Interviewer: The target is the crossover junction endodeoxyribonuclease RuvC from Thermosynechococcus vestitus: MRILGLDPGLATLGYGCIEVYRDTCQVRDFGVITTSADLPTGDRLQSLYNDLHTLIPILQPDLVALERLFFYRMSHTIGVAQARGVILLVLSQRHCPLLELTPPQVKQALTGYGNATKIEVQRAVQRELHLCTLPQPDDAADALAIALTASRHCGHING

The starting minibinder is: QSIEERLREIREETWEQIKEAEAEAEEAGGGEREELERRQEELAQLNGELAIALGRELRAEQQ

Predicted complex (target, then binder):
């Protein structure tokens, strides 16, 4: 089962793709997609829309996981909400199964604590995915955390 | 060699560089780690750009 996690942002979108087989998770791909701040907002949204329609078929996910907007992260802004809206539109058009998660759900699933720190979450991602170091950059690490949490919520088929 | 094949090869090489950068960062400390983190950011961005380029090439071939 292939799960794609997305960390929405207009300037930078993080993506993390994992493969879940039985009780193991392996990183398939991760990275970031950027749009230039020199472009008008409409062109940036169009670029993100086009990039998502291009990226998803390459990764071929069975499930896409996305973090819900959480009120206490309002410093993130209008751009995050705009990027999230474009993601939802693309996923709907491509008929991708979607799981939405809250930040406390991600923290609780990975660390056992709904108020875990970012470092604690990243260390859990490192451990669970057998990475040599903390995932970098933060946007890709957050996307991997979202994907990993989704693997626990889906109830994958086990022997 | 087609453009698609070249892009797939470059993506594979980039992925190996990402894994090498992770291993180097694990061994490094202090200020050297800061430099390696910048490299990891650049590789993650390059990997995303290559994925988009590959996807565009595959769509053009379908048309």
């Amino acid at each position: 089962m292939r799960i794609l996690g997305l960390d929405p942002g207009l300037a930078t979108l993080g993506y993390g793709c994992i493969e879940v087989y039985r009780d193991t998770c392996q990183v398939r791909d991760f990275g970031v997609i950027t749009t230039s701040a020199d472009l008008p907002t409409g062109d940036r949204l169009q670029s993100l829309y086009n990039d998502l329609h291009t990226l998803i078929p390459i990764l071929q996910p069975d499930l896409v996981a996305l973090e819900r907007l959480f009120f206490y992260r309002m410093s993130h802004t209008i751009g995050v909400a705009q990027a999230r809206g474009v993601i939802l539109l693309v996923l709907s058009q491509r008929h991708c199964p979607l799981l939405e998660l809250t930040p406390p759900q991600v923290k609780q699933a990975l660390t056992g604590y709904g108020n875990a720190t970012k470092i604690e979450v990243q260390r859990a991602v490192q451990r669970e995915l057998h990475l040599c170091t903390l995932p970098q950059p933060d946007d890709a690490a957050d996307a991997l955390a979202i994907a990993l949490t989704a693997s626990r919520h889906c109830g994958h088929i086990n022997g | 060699q087609s453009i698609e094949e070249r892009l797939r090869e470059i993506r594979e090489e980039t992925w190996e560089q990402i894994k090498e950068a992770e291993a180097e960062a694990e061994e490094a400390g202090g200020g050297e780690r800061e430099e390696l983190e910048r490299r990891q950011e650049e590789l993650a961005q390059l990997n995303g750009e290559l994925a988009i380029a590959l996807g565009r090439e595959l769509r053009a071939e379908q048309q």

Designer: All structures and binding outcomes here are computed predictions, not measurements.

Interviewer: How does the first mutant, E26K+A51T, compare with the start?

Designer: It ranks worse. In the starting binder, Glu26 on helix 1 rests against target Cys132, while Ala51 on helix 2 grazes target Tyr15, Thr54, Leu55 and Ile58. One mutation reverses a charge and the other adds a branched side chain. The mutant has no reliable placement, so the cause is unclear. The start remains the incumbent, the design to beat.

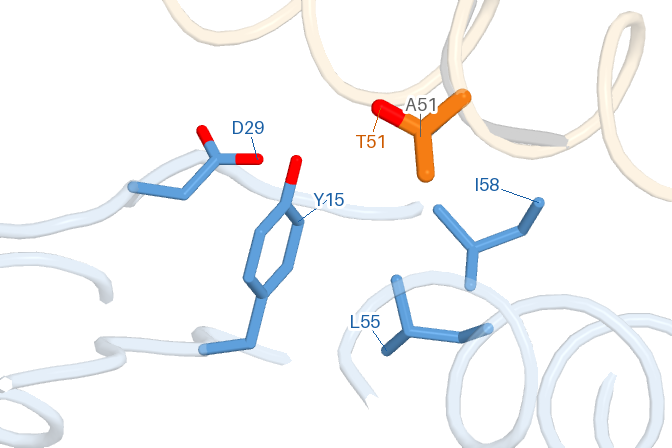
A51T near target Tyr15, Asp29, Leu55 and Ile58, with the old side chain gray, the new one orange and target residues blue. In every panel, a dashed line is a polar contact in that particular model; the description keeps to bonds found in a majority of the models.

Interviewer: What about E41D+N47A?

Designer: Predicted binding is greatly reduced, and the pose is uncertain. Binder Asn47 hydrogen-bonds to target Asp29 and the backbone of Phe30, which alanine's methyl group cannot do. That may explain the loss, though shortening binder Glu41, which lies against target Pro137, could contribute.

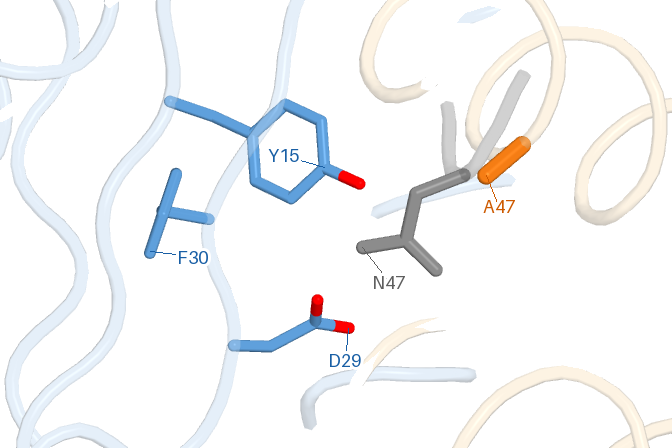
N47A, overlaid on the earlier pose, beside target Tyr15, Asp29 and Phe30.

Interviewer: And E26H+Q40N?

Designer: A large predicted loss. Histidine puts a ring where the binder meets target Cys132, and asparagine shortens the amide side chain that reaches target Gln136. Either could disturb the fit against this loop, but there is no dependable pose to inspect.

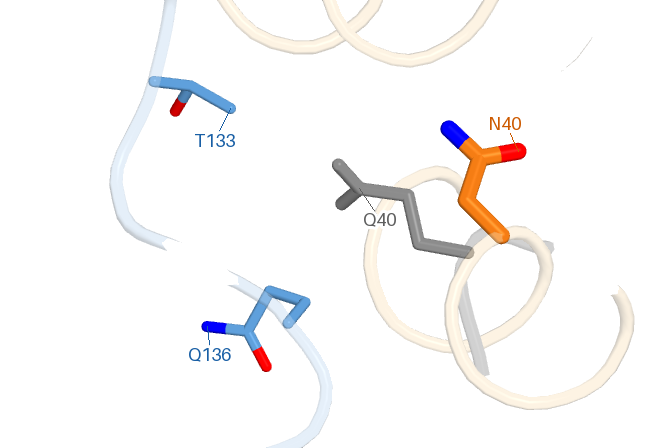
Q40N, superimposed on the earlier pose, with target Thr133 and Gln136.

Interviewer: What happens with G55H+R56Q?

Designer: The modelled interaction gets much weaker, with no settled pose. Binder Arg56 forms a salt bridge with target Asp51, and neutral glutamine cannot replace that charge pairing. Histidine also adds bulk where binder Gly55 skims target Thr54 and Ile58. Both are plausible causes.

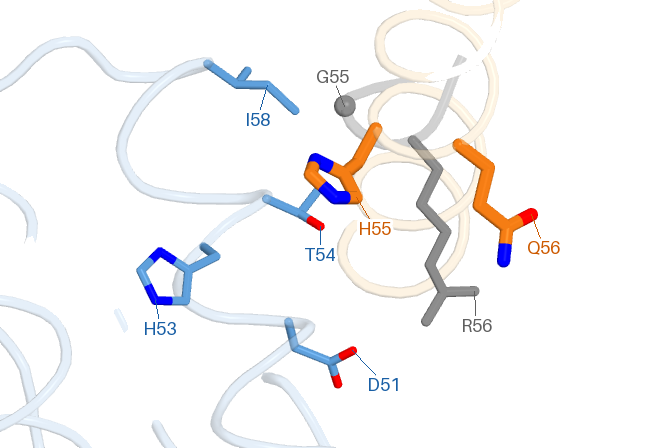
G55H+R56Q opposite target Asp51, His53, Thr54 and Ile58.

Interviewer: How does Q45I+I52N fare?

Designer: It ranks far worse and cannot be placed reliably. Binder Ile52 nestles against Asp51, Thr54 and Leu55 on a target helix, and polar asparagine is probably a poor substitute for its hydrocarbon surface. Binder Gln45, which contacts target Val32, changes too, so neither mutation is isolated.

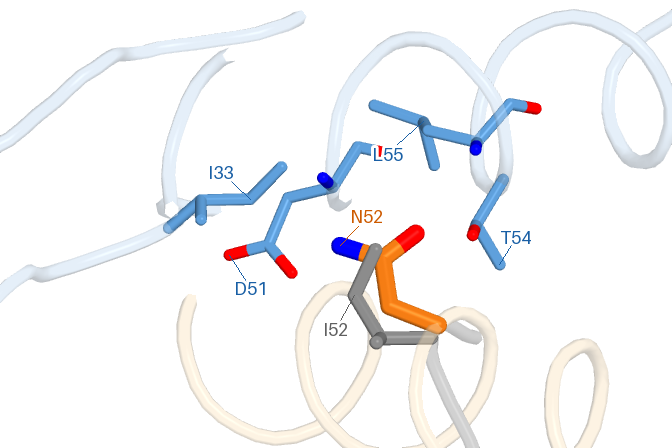
I52N, laid onto the earlier pose, among target Ile33, Asp51, Thr54 and Leu55.

Interviewer: What does G55A do alone?

Designer: Predicted binding is sharply reduced. Just a methyl group is added where binder Gly55 approaches target Thr54 and Ile58. The helices may sit too close for a side chain, although the mutant's pose is too uncertain to show a clash.

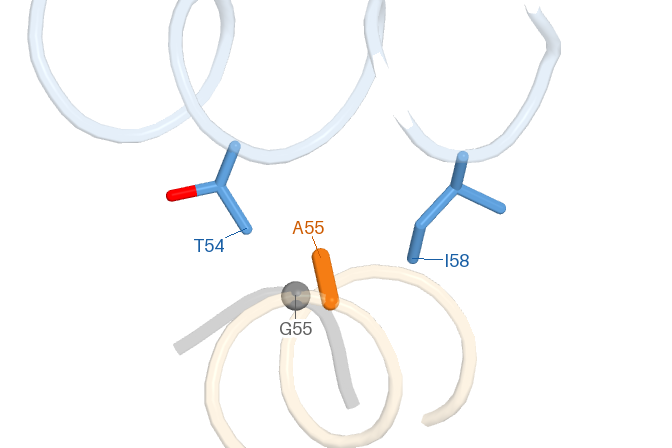
G55A facing target Thr54 and Ile58.

Interviewer: And R11M, on helix 1?

Designer: It gives a predicted loss. Binder Arg11 makes a salt bridge with Asp29 on a target strand. Methionine keeps much of the length but none of the charge, so the charge seems to matter. Where the mutant would sit is unresolved.

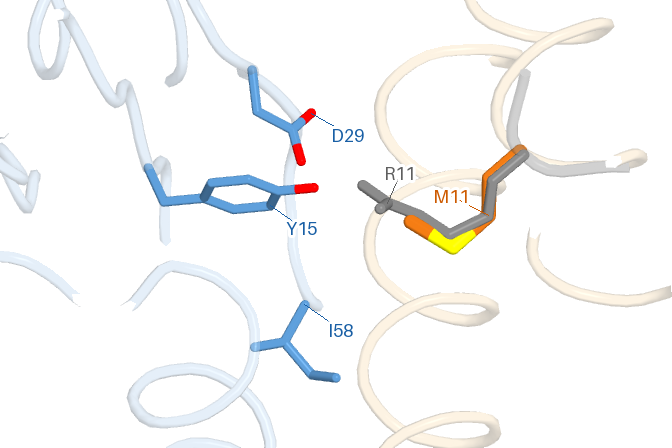
R11M, overlaid on the earlier pose, near target Tyr15, Asp29 and Ile58.

Interviewer: Where does I18R+A23E rank?

Designer: Worse than the incumbent, and without a trustworthy pose. Binder Ile18 leans on target Phe30, a natural hydrophobic pairing, while binder Ala23 only brushes target Cys132. Both become larger and charged, and either change might be unwelcome.

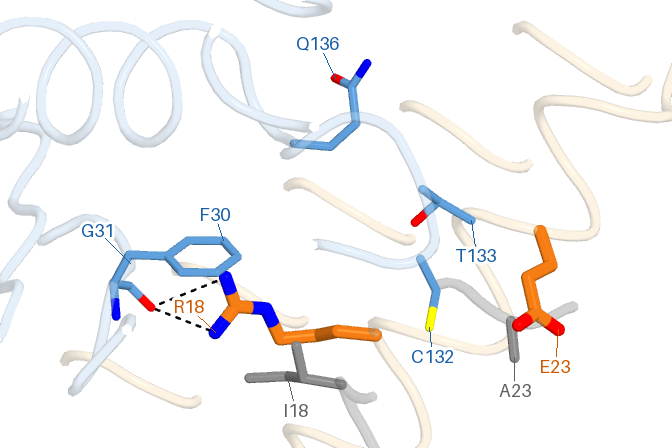
I18R+A23E with target Phe30, Gly31, Cys132, Thr133 and Gln136.

Interviewer: What comes of E26A+G55E?

Designer: The modelled interface deteriorates severely, leaving the placement in doubt. Alanine trims the side chain beside target Cys132, while glutamate adds bulk and charge near target Thr54 and Ile58. Given G55A, replacing the glycine could be enough to explain this, so little can be said about E26A.

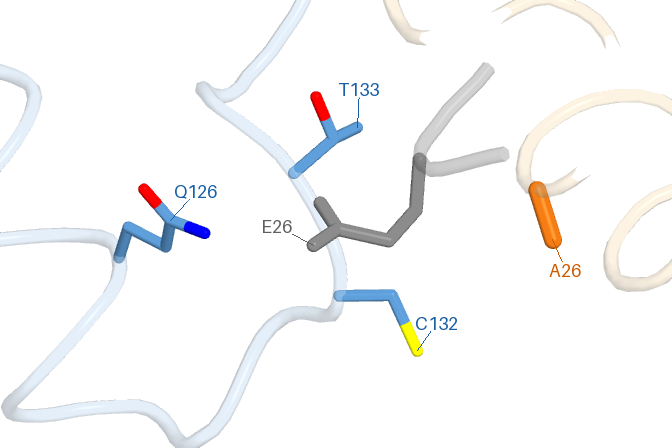
E26A, superimposed on the earlier pose, beside target Gln126, Cys132 and Thr133.

Interviewer: How about Q40N+G48I?

Designer: That ranks far worse, with no clear docking position. Binder Gly48 lightly touches target Tyr15 and Val32, where isoleucine may not fit. However, Q40N, next to target Gln136, has now appeared in two large losses and could share the blame.

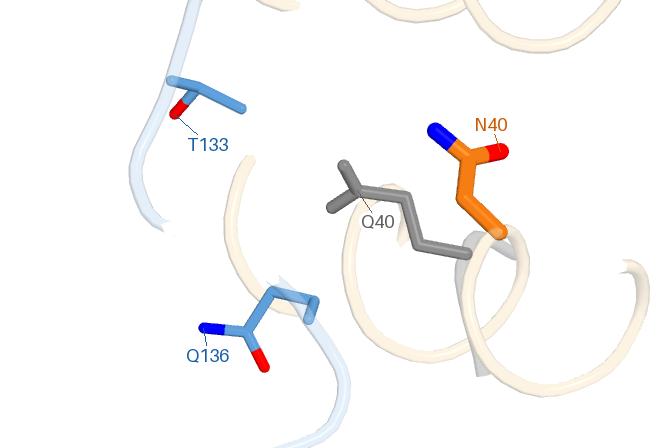
Q40N, laid onto the earlier pose, near target Thr133 and Gln136.

Interviewer: And E26A+E41S?

Designer: Predicted binding is greatly improved. Binder Ala26 still meets target Cys132, and binder Ser41 still meets target Pro137. Elsewhere, binder Glu22 gains a hydrogen bond to the Cys132 backbone, while binder Ala44 loses contact with Pro137. Replacing two long, charged side chains with small ones may let the binder settle better against this loop, though their shares cannot be separated. Both carry forward in the new incumbent.

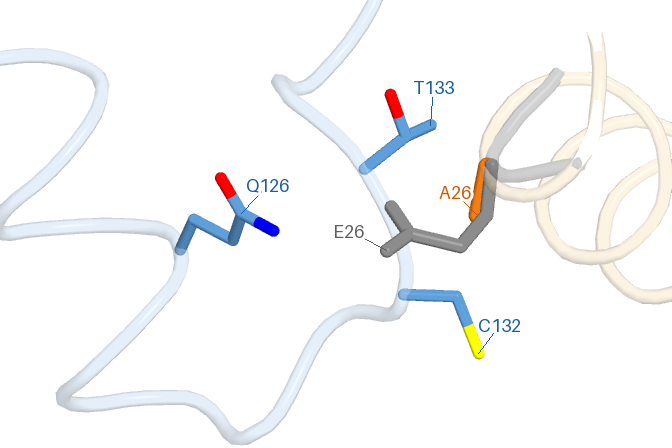
E26A alongside target Gln126, Cys132 and Thr133.

Interviewer: What does W15L do to that design?

Designer: The modelled interaction becomes far weaker. The broad ring of binder Trp15 covers target Val27, Arg28, Asp29 and Phe30, whereas leucine merely grazes Arg28 and Asp29. Being hydrophobic is apparently not enough to cover this strand.

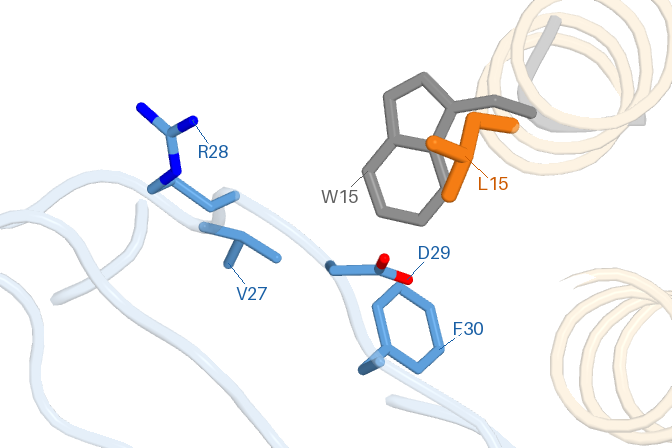
W15L against target Val27, Arg28, Asp29 and Phe30.

Interviewer: What is the result for A25E+A51I?

Designer: A large predicted loss. Binder Ala25 just reaches target Thr133, and binder Ala51 lies near target Tyr15, Leu55 and Ile58. Isoleucine suits those neighbours chemically but may crowd them, while glutamate adds charge by the loop. Without a credible pose, neither explanation can be preferred.

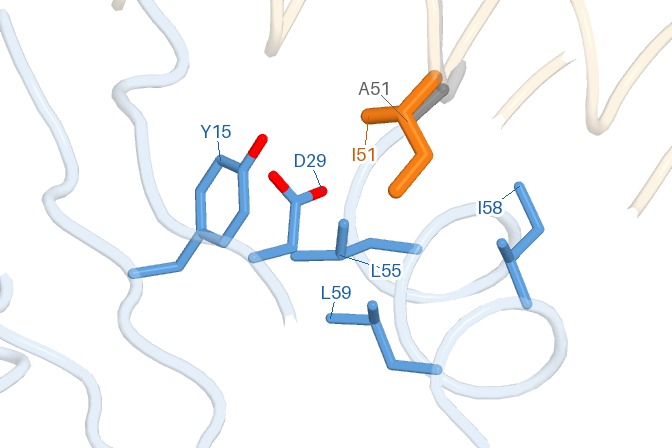
A51I among target Tyr15, Asp29, Leu55, Ile58 and Leu59.

Interviewer: How does E4S fare?

Designer: It ranks far better. Neither glutamate nor serine at this position, early in binder helix 1, makes a consistent contact with the target, so the contacts don't explain the gain. E4S joins E26A+E41S in the incumbent.

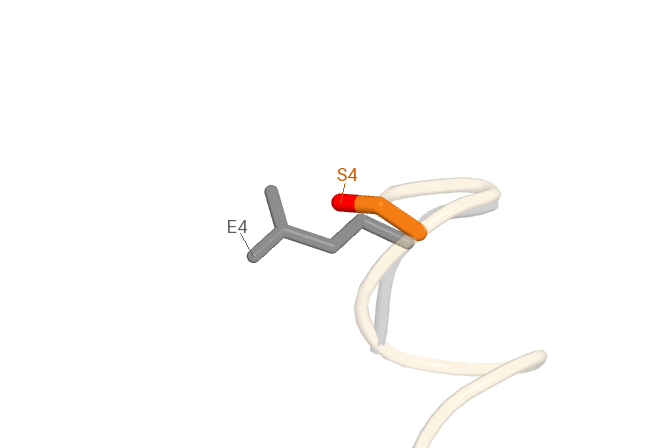
E4S, with no target residue close enough to be drawn.

Interviewer: What about W15M+L58F?

Designer: The modelled interface deteriorates greatly. Neither new side chain holds a steady target contact, whereas binder Trp15 covered the strand and binder Leu58 brushed target Ile58. The binder also loses its Arg11 salt bridge and the contacts of Ile18 and Ala26 with target Phe30 and Cys132. Its Ala44 picks up target Gly31 and Pro137, and its Gln45 hydrogen-bonds to target Thr34, without making up the difference. Together with W15L, this suggests that tryptophan anchors helix 1, though L58F may contribute.

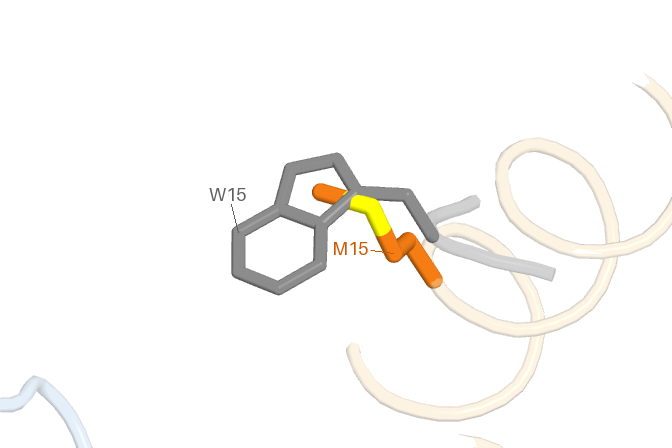
W15M, with the old binder laid onto the new pose and no target residue near enough to draw.

Interviewer: And Q40I?

Designer: Predicted binding is reduced. Isoleucine keeps the contact with target Gln136, and binder Ala44 even adds contacts with target Phe30 and Pro137, so lost packing is no explanation. Perhaps glutamine's long, polar side chain simply suits its polar neighbour better.

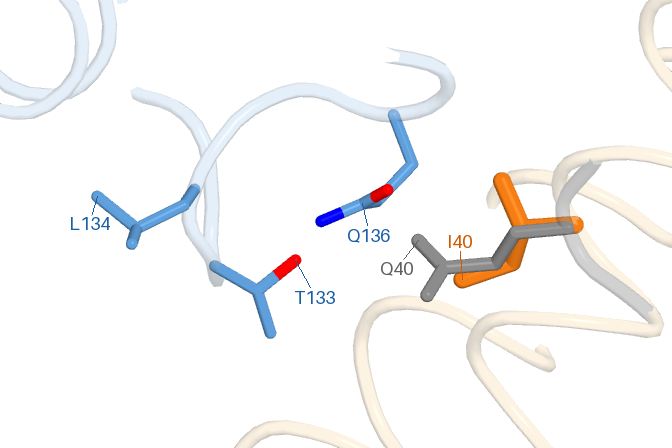
Q40I beside target Thr133, Leu134 and Gln136.

Interviewer: How does A44K+A51L compare?

Designer: It ranks far worse. Binder Lys44 keeps alanine's backbone hydrogen bond with target Val32, and adds packing against target Phe30 and a salt bridge with target Asp138. Binder Leu51 presses on target Tyr15, Leu55, Ile58 and Leu59, and binder Gln45 reaches target Thr34. But binder Trp15, Ala26 and Gln40 lose target Arg28, Cys132 and Gln136, respectively. The larger side chains may buy local contacts by shifting the binder away from others.

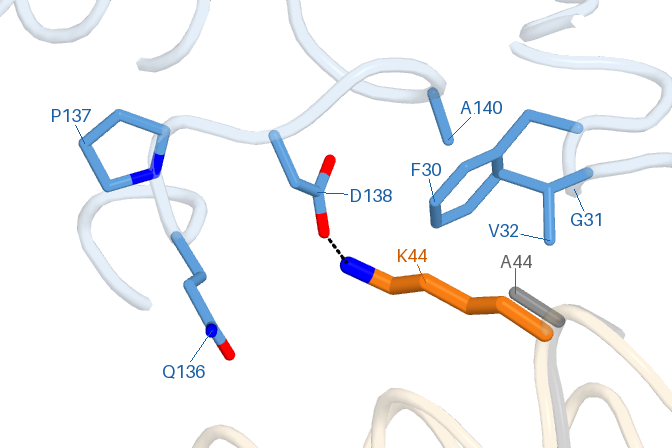
A44K with target Phe30, Val32, Pro137, Asp138 and their neighbours.

Interviewer: Which design is best overall?

Designer: The one carrying E4S+E26A+E41S, which ranks far better than the start and has a confidently predicted interface: QSISERLREIREETWEQIKEAEAEAAEAGGGEREELERRQSELAQLNGELAIALGRELRAEQQ

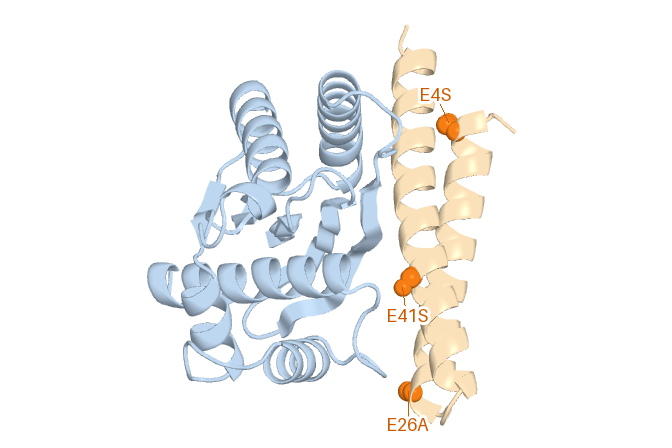
The final complex, with the target pale blue, the binder pale orange and the side chains of E4S+E26A+E41S as orange spheres.

Interviewer: So what does this target want from a binder?

Designer: Along the target's strands, the predictions favor a broad aromatic residue, binder Trp15, across target Val27 to Phe30, with hydrophobic binder Ile18 also on Phe30. Target Asp29 takes a positive charge from binder Arg11 and a hydrogen bond from binder Asn47, which also bonds to the Phe30 backbone. Binder Ala44 pairs backbone to backbone with target Val32.

Against the target's helix, they favor hydrophobic packing from binder Ile52 and Leu54, a salt bridge from binder Arg56 to target Asp51, and glycine at binder position 55. Of these, only the glycine is tested alone.

At the target's loop, they favor small residues at binder positions 26 and 41 in combination, glutamine at 40, and binder Glu22 hydrogen-bonding to the backbone of target Cys132. Away from the interface, serine is preferred to glutamate at binder position 4, for no evident reason.

The changes to avoid are shrinking the binder's Trp15, neutralizing its Arg11 and giving position 55 a side chain. Extra bulk at binder positions 44, 48 and 51 also looks unfavorable, though that evidence comes only from paired mutations. A mutant can make new contacts and still rank worse, so each change needs judging across the whole modelled interface.